# Fitting a helical minibinder to 8-oxo-dGTP diphosphatase

A protein surface that mixes hydrocarbon side chains with polar groups and exposed backbone poses a chemical problem. A binder gains by covering the nonpolar parts, but pays for each polar group that it removes from water without supplying a new partner. The site considered here, on the 8-oxo-dGTP diphosphatase from the Parcubacteria group, spreads such a mixture across strands, loops and part of a helix.

Target sequence: MKIIYCADIIAHWNGLPNAFVVVERLGSVKGLAFPGGKQEDGELLSATAVRELAEETGLAFAPLGVLGTYAVDGRDPRGHYISTTFIGNASGTIRNEAGKTCTVILSKDLIIARKDEFVFDHFKMFTDYLARGGFHGSHQEGPQAAGLV

The starting minibinder has 69 residues and meets the site with two helices and their connecting loop.

Starting sequence: MLSLEEEEEEIRRDFAEQVRRHVRIIRKAFEEFGVDDREELDEPVEQLREDFRWFRDQALRELRERARR

Co-folded model of the target and the binder:
């Protein structure tokens, strides 16, 4: 019954076009995921994205747009989670949050090769990102914009 | 060839359409999850509008800077 709002992040590491910030989850839902987390009270979801990236990876997030809203039932095994997925750049030096996540930088091809390790609907998010033409889909809308939900 | 005013209006329309799509997705999720309280949408929708306003304003600033040469 309770809906949980979260932000997830597809970010290029230090502006490099073929470097994506991914985390290895060590907790209750183990696997690869894009960084993200639950919204806190009084917080915009863009602020959630900035805070969670910093907490999990030590990186500073510059959000540049929204990829989509992901709300399909069962996308998160823990309950009813609605994600707003931000796109942008992450900068700085990786500093993992001890005991919670391990940050890895993966190329497009490595994410695709390791697709079965991704939890939630996060590989779907990545394929939607690629389909929109990545970062610069300004006047062209990709599959996520066509209301896949 | 579009005027600056026409390009600005196109940007505003595009962001308004994006907001409507995302709000529709959230509403459909409420129906699927069995949440009947429409007032529970008000805060998430306003937060979404505020985030999109920021991105829209960034796009408008970039357009205006390019138009100044």
């Amino acid at each position: 019954m309770k809906i949980i709002y979260c932000a997830d992040i597809i970010a290029h590491w230090n502006g490099l076009p073929n470097a994506f910030v991914v985390v290895e989850r060590l907790g209750s839902v183990k696997g690869l995921a894009f960084p993200g987390g639950k919204q806190e009270d009084g917080e915009l979801l863009s602020a959630t994205a900035v805070r969670e990236l910093a907490e999990e990876t030590g990186l500073a997030f510059a959000p540049l747009g929204v990829l989509g809203t992901y709300a399909v039932d069962g996308r998160d095994p823990r309950g009813h989670y609605i994600s707003t997925t931000f796109i942008g750049n992450a900068s700085g030096t990786i500093r993992n949050e001890a005991g919670k996540t391990c940050t890895v930088i993966l190329s497009k091809d490595l994410i695709i090769a390791r697709k079965d390790e991704f939890v939630f609907d996060h590989f779907k998010m990545f394929t939607d990102y690629l389909a929109r033409g990545g970062f610069h889909g300004s006047h062209q809308e990709g599959p996520q914009a066509a209301g896949l939900v | 060839m579009l005027s600056l005013e026409e390009e600005e209006e196109e940007i505003r329309r595009d962001f308004a359409e994006q907001v409507r799509r995302h709000v529709r997705i959230i509403r459909k999720a409420f129906e699927e999850f069995g949440v009947d309280d429409r007032e529970e949408l008000d805060e998430p929708v306003e937060q979404l509008r505020e985030d999109f306003r920021w991105f829209r304003d960034q796009a408008l600033r970039e357009l205006r800077e390019r138009a100044r040469r």

Every structure and outcome here reflects a computed view of the interface, not a laboratory measurement. Each candidate is made from the best design so far and compared with it, and its edits, always to binder residues, are kept only if the prediction improves.

## A29S

Binder A29, in the first helix, only grazes target A71 and I82. Predicted binding to the target under A29S is impaired. The candidate cannot be placed reliably, so its contacts are unknown, but a hydroxyl may be poorly accommodated beside these nonpolar side chains.

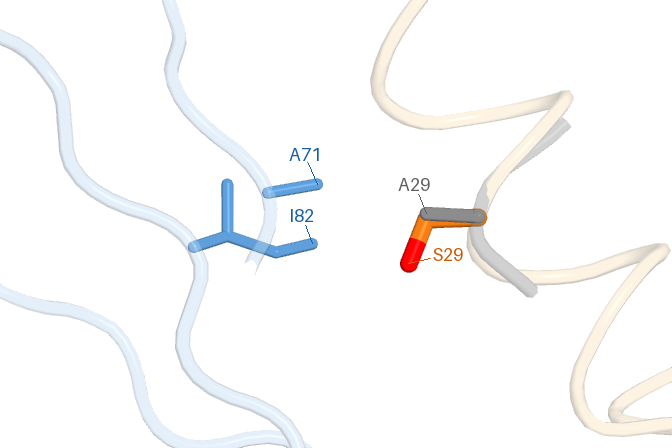
A29S is shown near target A71 and I82, with the old side chain gray, the new one orange and target residues blue. Dashes in these pictures mark polar contacts in a single prediction; the description keeps to bonds found in a majority of the models.

## I25F+F55L

Binder I25 rests against target T69, while F55, in the second helix, covers target P63, L64, G65, V66 and F86. The predicted effect of I25F+F55L on binding is a reduction. No dependable arrangement emerges. Added bulk at position 25 or loss of the ring at 55 could be responsible.

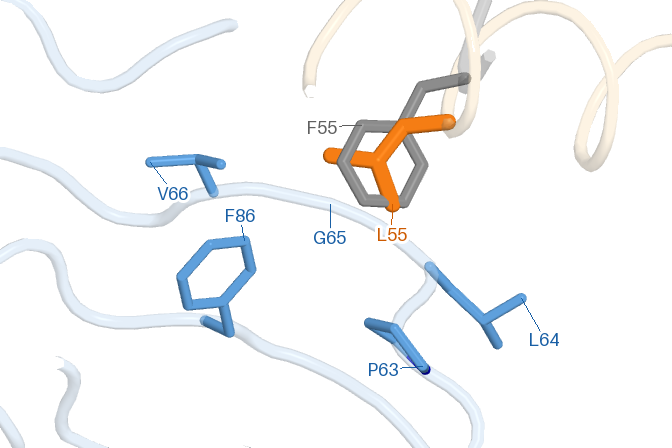
F55L is shown with target P63 to V66 and F86.

## F33E

Binder F33, in the first helix, lies against target I3, D73, H80 and I82. With F33E introduced, the computed affinity falls. The binder's placement becomes uncertain. Glutamate plausibly sacrifices nonpolar contact while bringing a negative charge close to target D73.

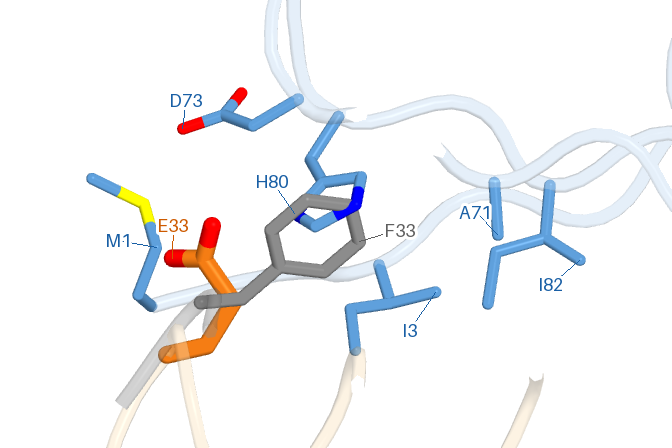
F33E is shown among target residues including I3, D73, H80 and I82.

## H22N+E50Q

Binder H22, in the first helix, lies over target G68 and T69 and hydrogen bonds to T69; E50, in the second, contacts target L44. The binder carrying H22N+E50Q is predicted to outperform the best design so far by a wide margin, and both edits are carried forward.

The binder shifts on the target. N22 keeps the histidine's contacts and adds a hydrogen bond to the backbone of target T69, while Q50 stays against target L44. A compact amide may suit the strand's backbone, and a neutral side chain may sit more easily beside leucine, but the contributions cannot be separated.

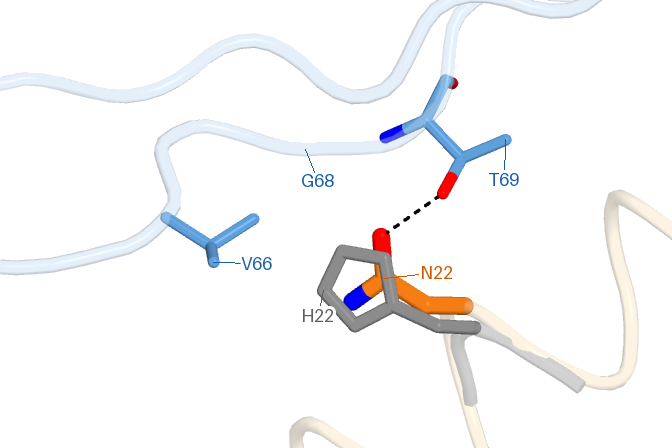
H22N is shown with target V66, G68 and T69.

## R56K

Binder R56, in the second helix, has no consistent contact with the target. Modelled binding under R56K is essentially preserved. Lysine also finds no partner, as might be expected of a like-charged exchange outside the interface, and the edit is not kept.

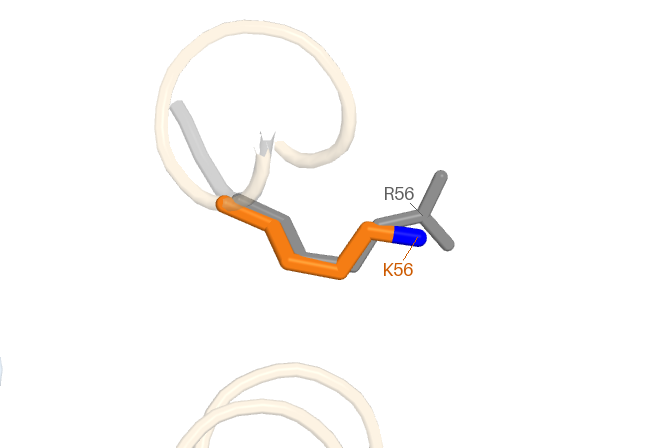
R56K is shown with no target residue near enough to draw.

## Q47H+F55Y

In the second helix, binder Q47 hydrogen bonds to target Q39 and touches L44, while binder F55 covers target P63 to V66 and F86. The effect of Q47H+F55Y on predicted binding is a large reduction. No reliable complex results. Histidine may miss the hydrogen bond, or the tyrosine hydroxyl may lack room or a partner.

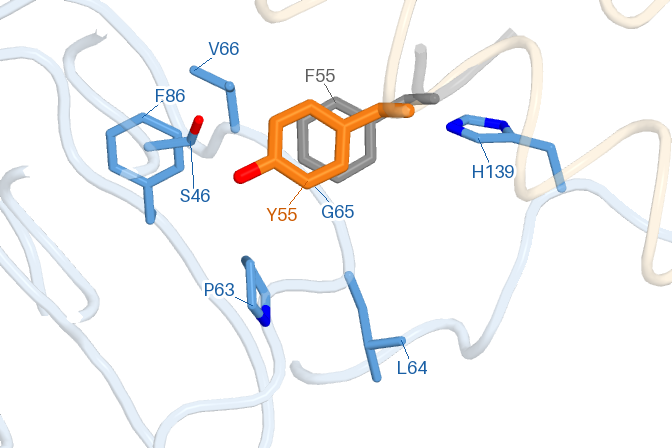
F55Y is shown with target S46, P63 to V66, F86 and H139.

## F15L+Q18K

In the first helix, binder F15 contacts target H139, and Q18 brushes target V66. With F15L+Q18K introduced, the expected affinity falls sharply. The binding geometry is unresolved, and the modest original contacts do not explain so large a loss.

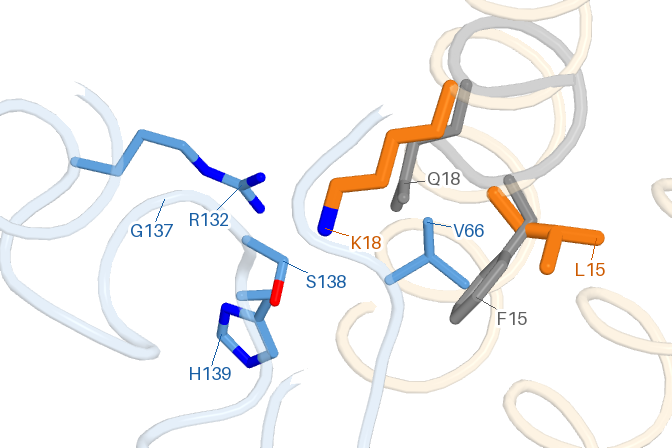
F15L and Q18K are shown with target V66, R132 and G137 to H139.

## F52L

Binder F52, in the second helix, leans on target V66. The candidate carrying F52L roughly matches the best design so far in predicted binding. Leucine reaches the same valine, suggesting that this contact needs no aromatic ring. The design retains F52.

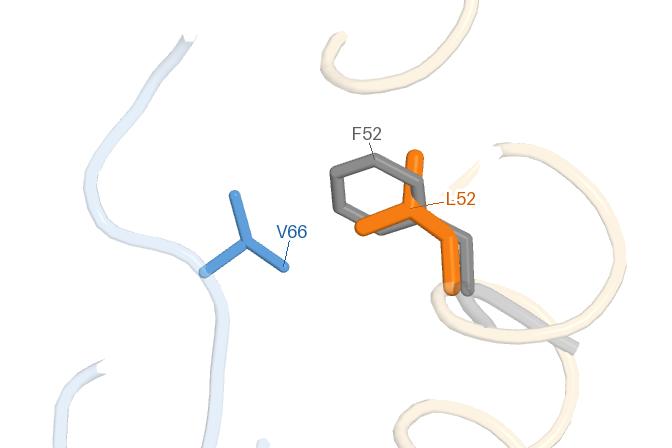
F52L is shown beside target V66.

## D14A+F33Y

Binder D14, in the first helix, has no regular target partner, whereas F33 meets target I3, D73, H80 and I82. Computed binding under D14A+F33Y is impaired. A14 remains unengaged, and Y33 loses target I82 but hydrogen bonds to the backbone of target A71. That bond may not repay the cost of taking the hydroxyl out of water, although D14A could also contribute.

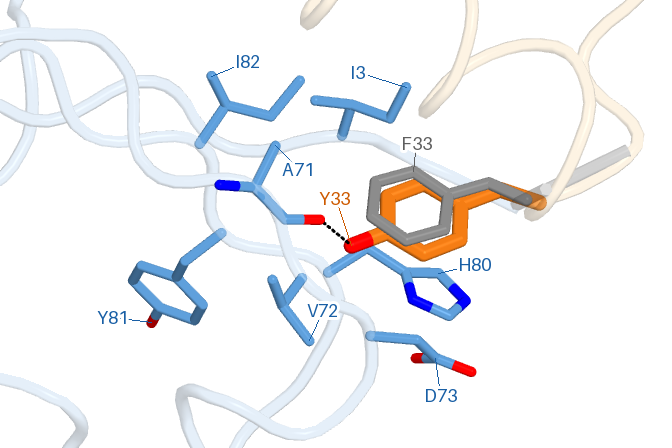
F33Y is shown with target I3, A71 to D73 and H80 to I82.

## D51I

Binder D51, in the second helix, sits against target S46 and hydrogen bonds to its side chain and backbone. The modelled effect of D51I on binding is a reduction. I51 instead touches target F86, and binder Q47 gains contact with target L45, including a bond to its backbone. These gains apparently cannot replace the carboxylate's pairing with serine.

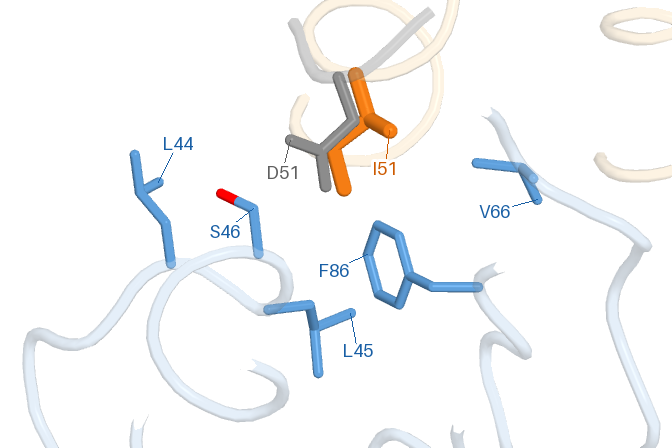
D51I is shown with target L44 to S46, V66 and F86.

## F55M

Binder F55 spans the target strand from P63 to V66 and reaches F86. With F55M introduced, the predicted affinity drops steeply. The candidate has no trustworthy placement. Since this edit stands alone, it suggests that a flexible hydrophobic chain cannot replace a flat ring over the surface around target G65.

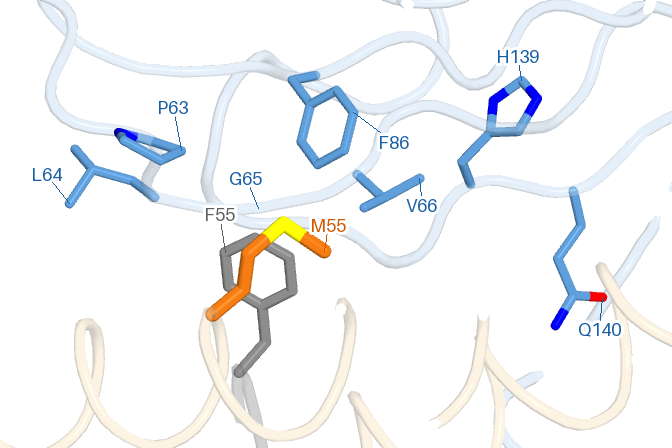
F55M is shown with target P63 to V66, F86, H139 and Q140.

## L48V+F55Y

Binder L48, in the second helix, lightly touches target T84, and F55 occupies the patch around target G65. The binder carrying L48V+F55Y is expected to bind far less well than the best design so far. Its position is again uncertain. Both candidates containing Y55 lose heavily, which casts suspicion on the hydroxyl, but neither isolates it.

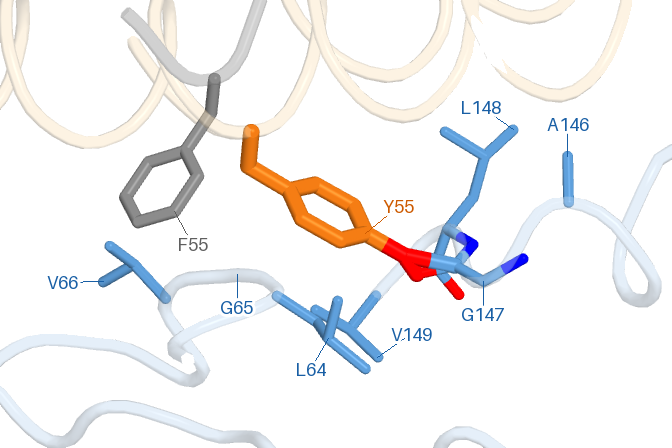
F55Y is shown with target L64 to V66 and A146 to V149.

## N22Y+L48Y

Binder N22 contacts target G68 and hydrogen bonds to T69, while binder L48 just reaches target T84. Predicted binding under N22Y+L48Y is severely impaired. The binder moves: Y22 touches target T69 without hydrogen bonding, and Y48 only skims target V66 and T84. The larger rings may displace the helices, compounding the loss of the amide's bonds.

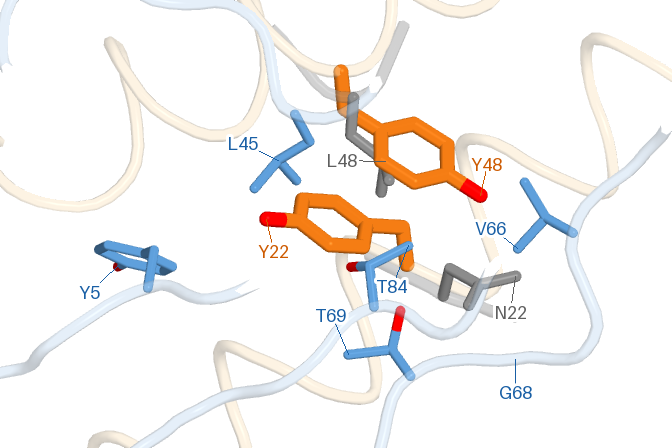
N22Y and L48Y are shown with target Y5, L45, V66, G68, T69 and T84.

## A29L

In the best design so far, binder A29 sits directly against target I82. The computed effect of A29L on binding is a large reduction. No clear binding mode remains. Together with the serine result, this suggests a space suited to a side chain that is both small and nonpolar.

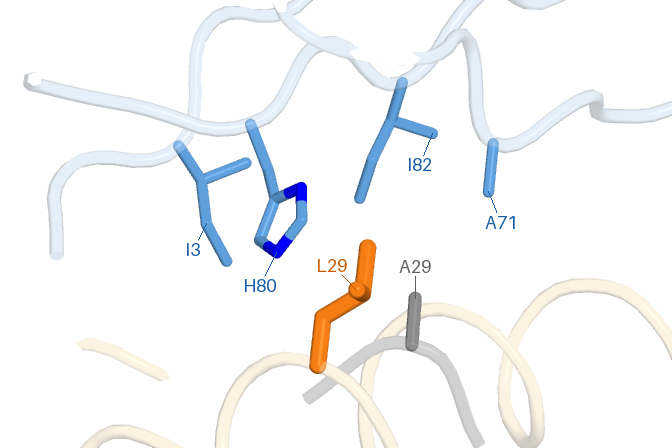
A29L is shown with target I3, A71, H80 and I82.

## V35L

Binder V35, in the connecting loop, contacts target I3. With V35L introduced, the modelled affinity falls. Leucine touches the same residue, so the contacts do not explain the loss; the loop may prefer a shorter, beta-branched side chain.

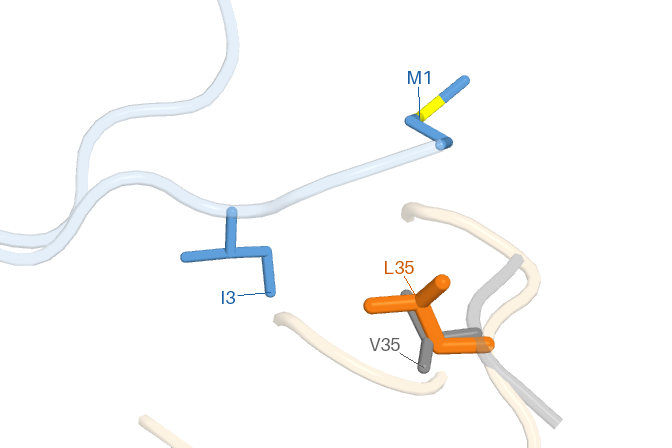
V35L is shown beside target M1 and I3.

## F15M+A29E

Binder F15 lies against target H139, and A29 against target I82. The candidate carrying F15M+A29E falls far short of the best design so far in predicted binding. Its contacts cannot be assigned with confidence. A larger, charged residue would plausibly fit poorly at position 29, though F15M may share responsibility.

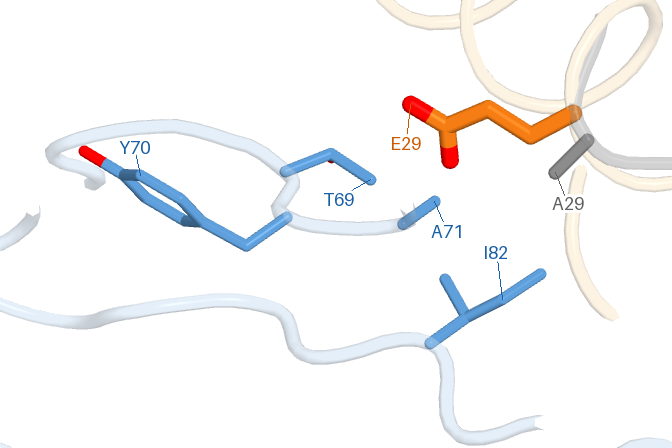
A29E is laid onto the earlier design's pose, near target T69, Y70, A71 and I82.

## V35T

The binder's loop residue V35 rests on target I3. Predicted binding under V35T is improved, and the edit is carried forward.

T35 makes only glancing contact with target M1 and K2. Elsewhere, target Y5 gains contact with binder I26 and a hydrogen bond to the backbone of binder E40, while binder F33 loses target I82. Threonine keeps the branching that leucine lacks and adds polarity, which may let the loop settle so that the helices engage Y5 more fully.

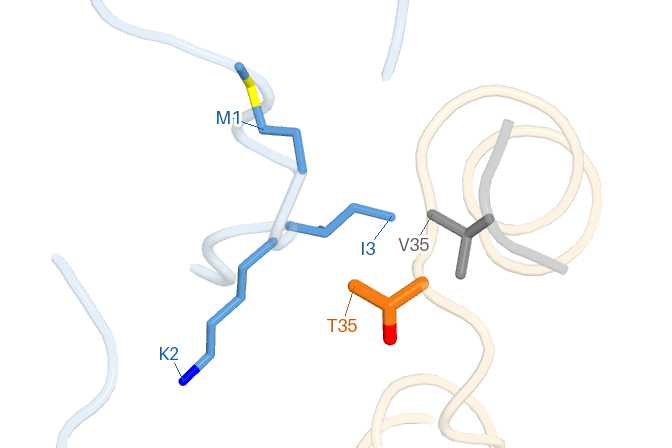
V35T is shown with target M1, K2 and I3.

## E17R+W54N

Binder E17, in the first helix, makes no persistent target contact, and W54, in the second, grazes target P63. The expected effect of E17R+W54N on binding is an improvement, and both edits are kept.

R17 likewise has no steady partner, N54 brushes target L44, and binder D51 gains contact with that leucine. Removing a bulky, little-used ring may help the second helix settle, but the charge reversal could also matter.

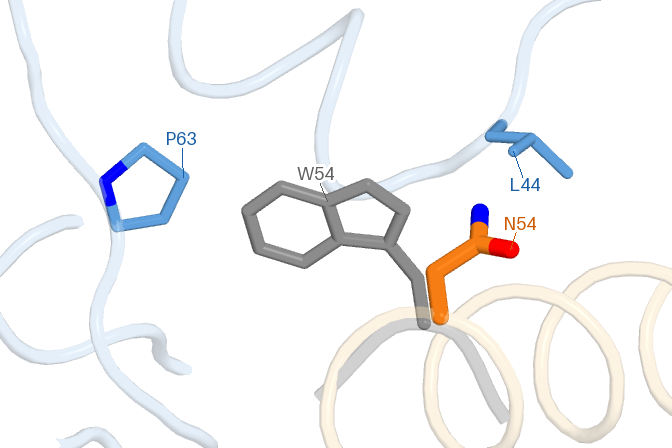
W54N is shown with target L44 and P63.

## What the target asks of a binder

The best design overall carries E17R+H22N+V35T+E50Q+W54N. It is predicted to bind far better than the starting design, with a confidently modelled interface.

Final sequence: MLSLEEEEEEIRRDFARQVRRNVRIIRKAFEEFGTDDREELDEPVEQLRQDFRNFRDQALRELRERARR

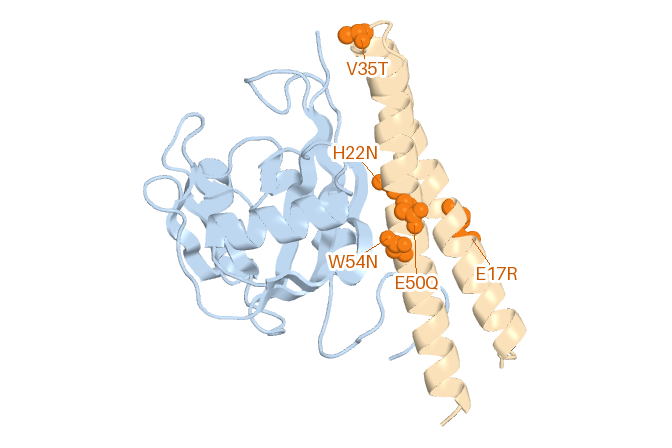
The final complex is shown with the target pale blue, the binder pale orange and the side chains that differ from the start as orange spheres.

Along the binder's first helix, the predictions favor a compact hydrogen-bonding residue at position 22, facing target G68 and T69, although asparagine's advantage appears only together with E50Q. Nonpolar residues continue this face: I25 against target T69, I26 against target Y5 and I82, and F30 against target I3. Position 29 does best as alanine beside target I82, and position 33 as phenylalanine beside target D73 and H80.

On the second helix, they favor phenylalanine at 55, covering target P63 to V66 and F86, and aspartate at 51, bonding to target S46 and the backbone of L45 and S46. Binder Q47 bonds to target Q39 and joins Q50 against target L44, while binder P44 and the E40 backbone engage target Y5. Position 52 accepts either phenylalanine or leucine against target V66. At the margins, the predictions prefer threonine at loop position 35 and the pairing of R17 with N54.

The same predictions argue against bulk or polarity at binder position 29, a negative charge at 33, leucine at 35, a hydrophobic replacement at 51 and loss of phenylalanine at 55. Every candidate that introduces tyrosine or replaces F15 also fares worse, although always alongside a second edit. The modelled site favors a close fit and well-placed hydrogen bonds over simply adding larger side chains.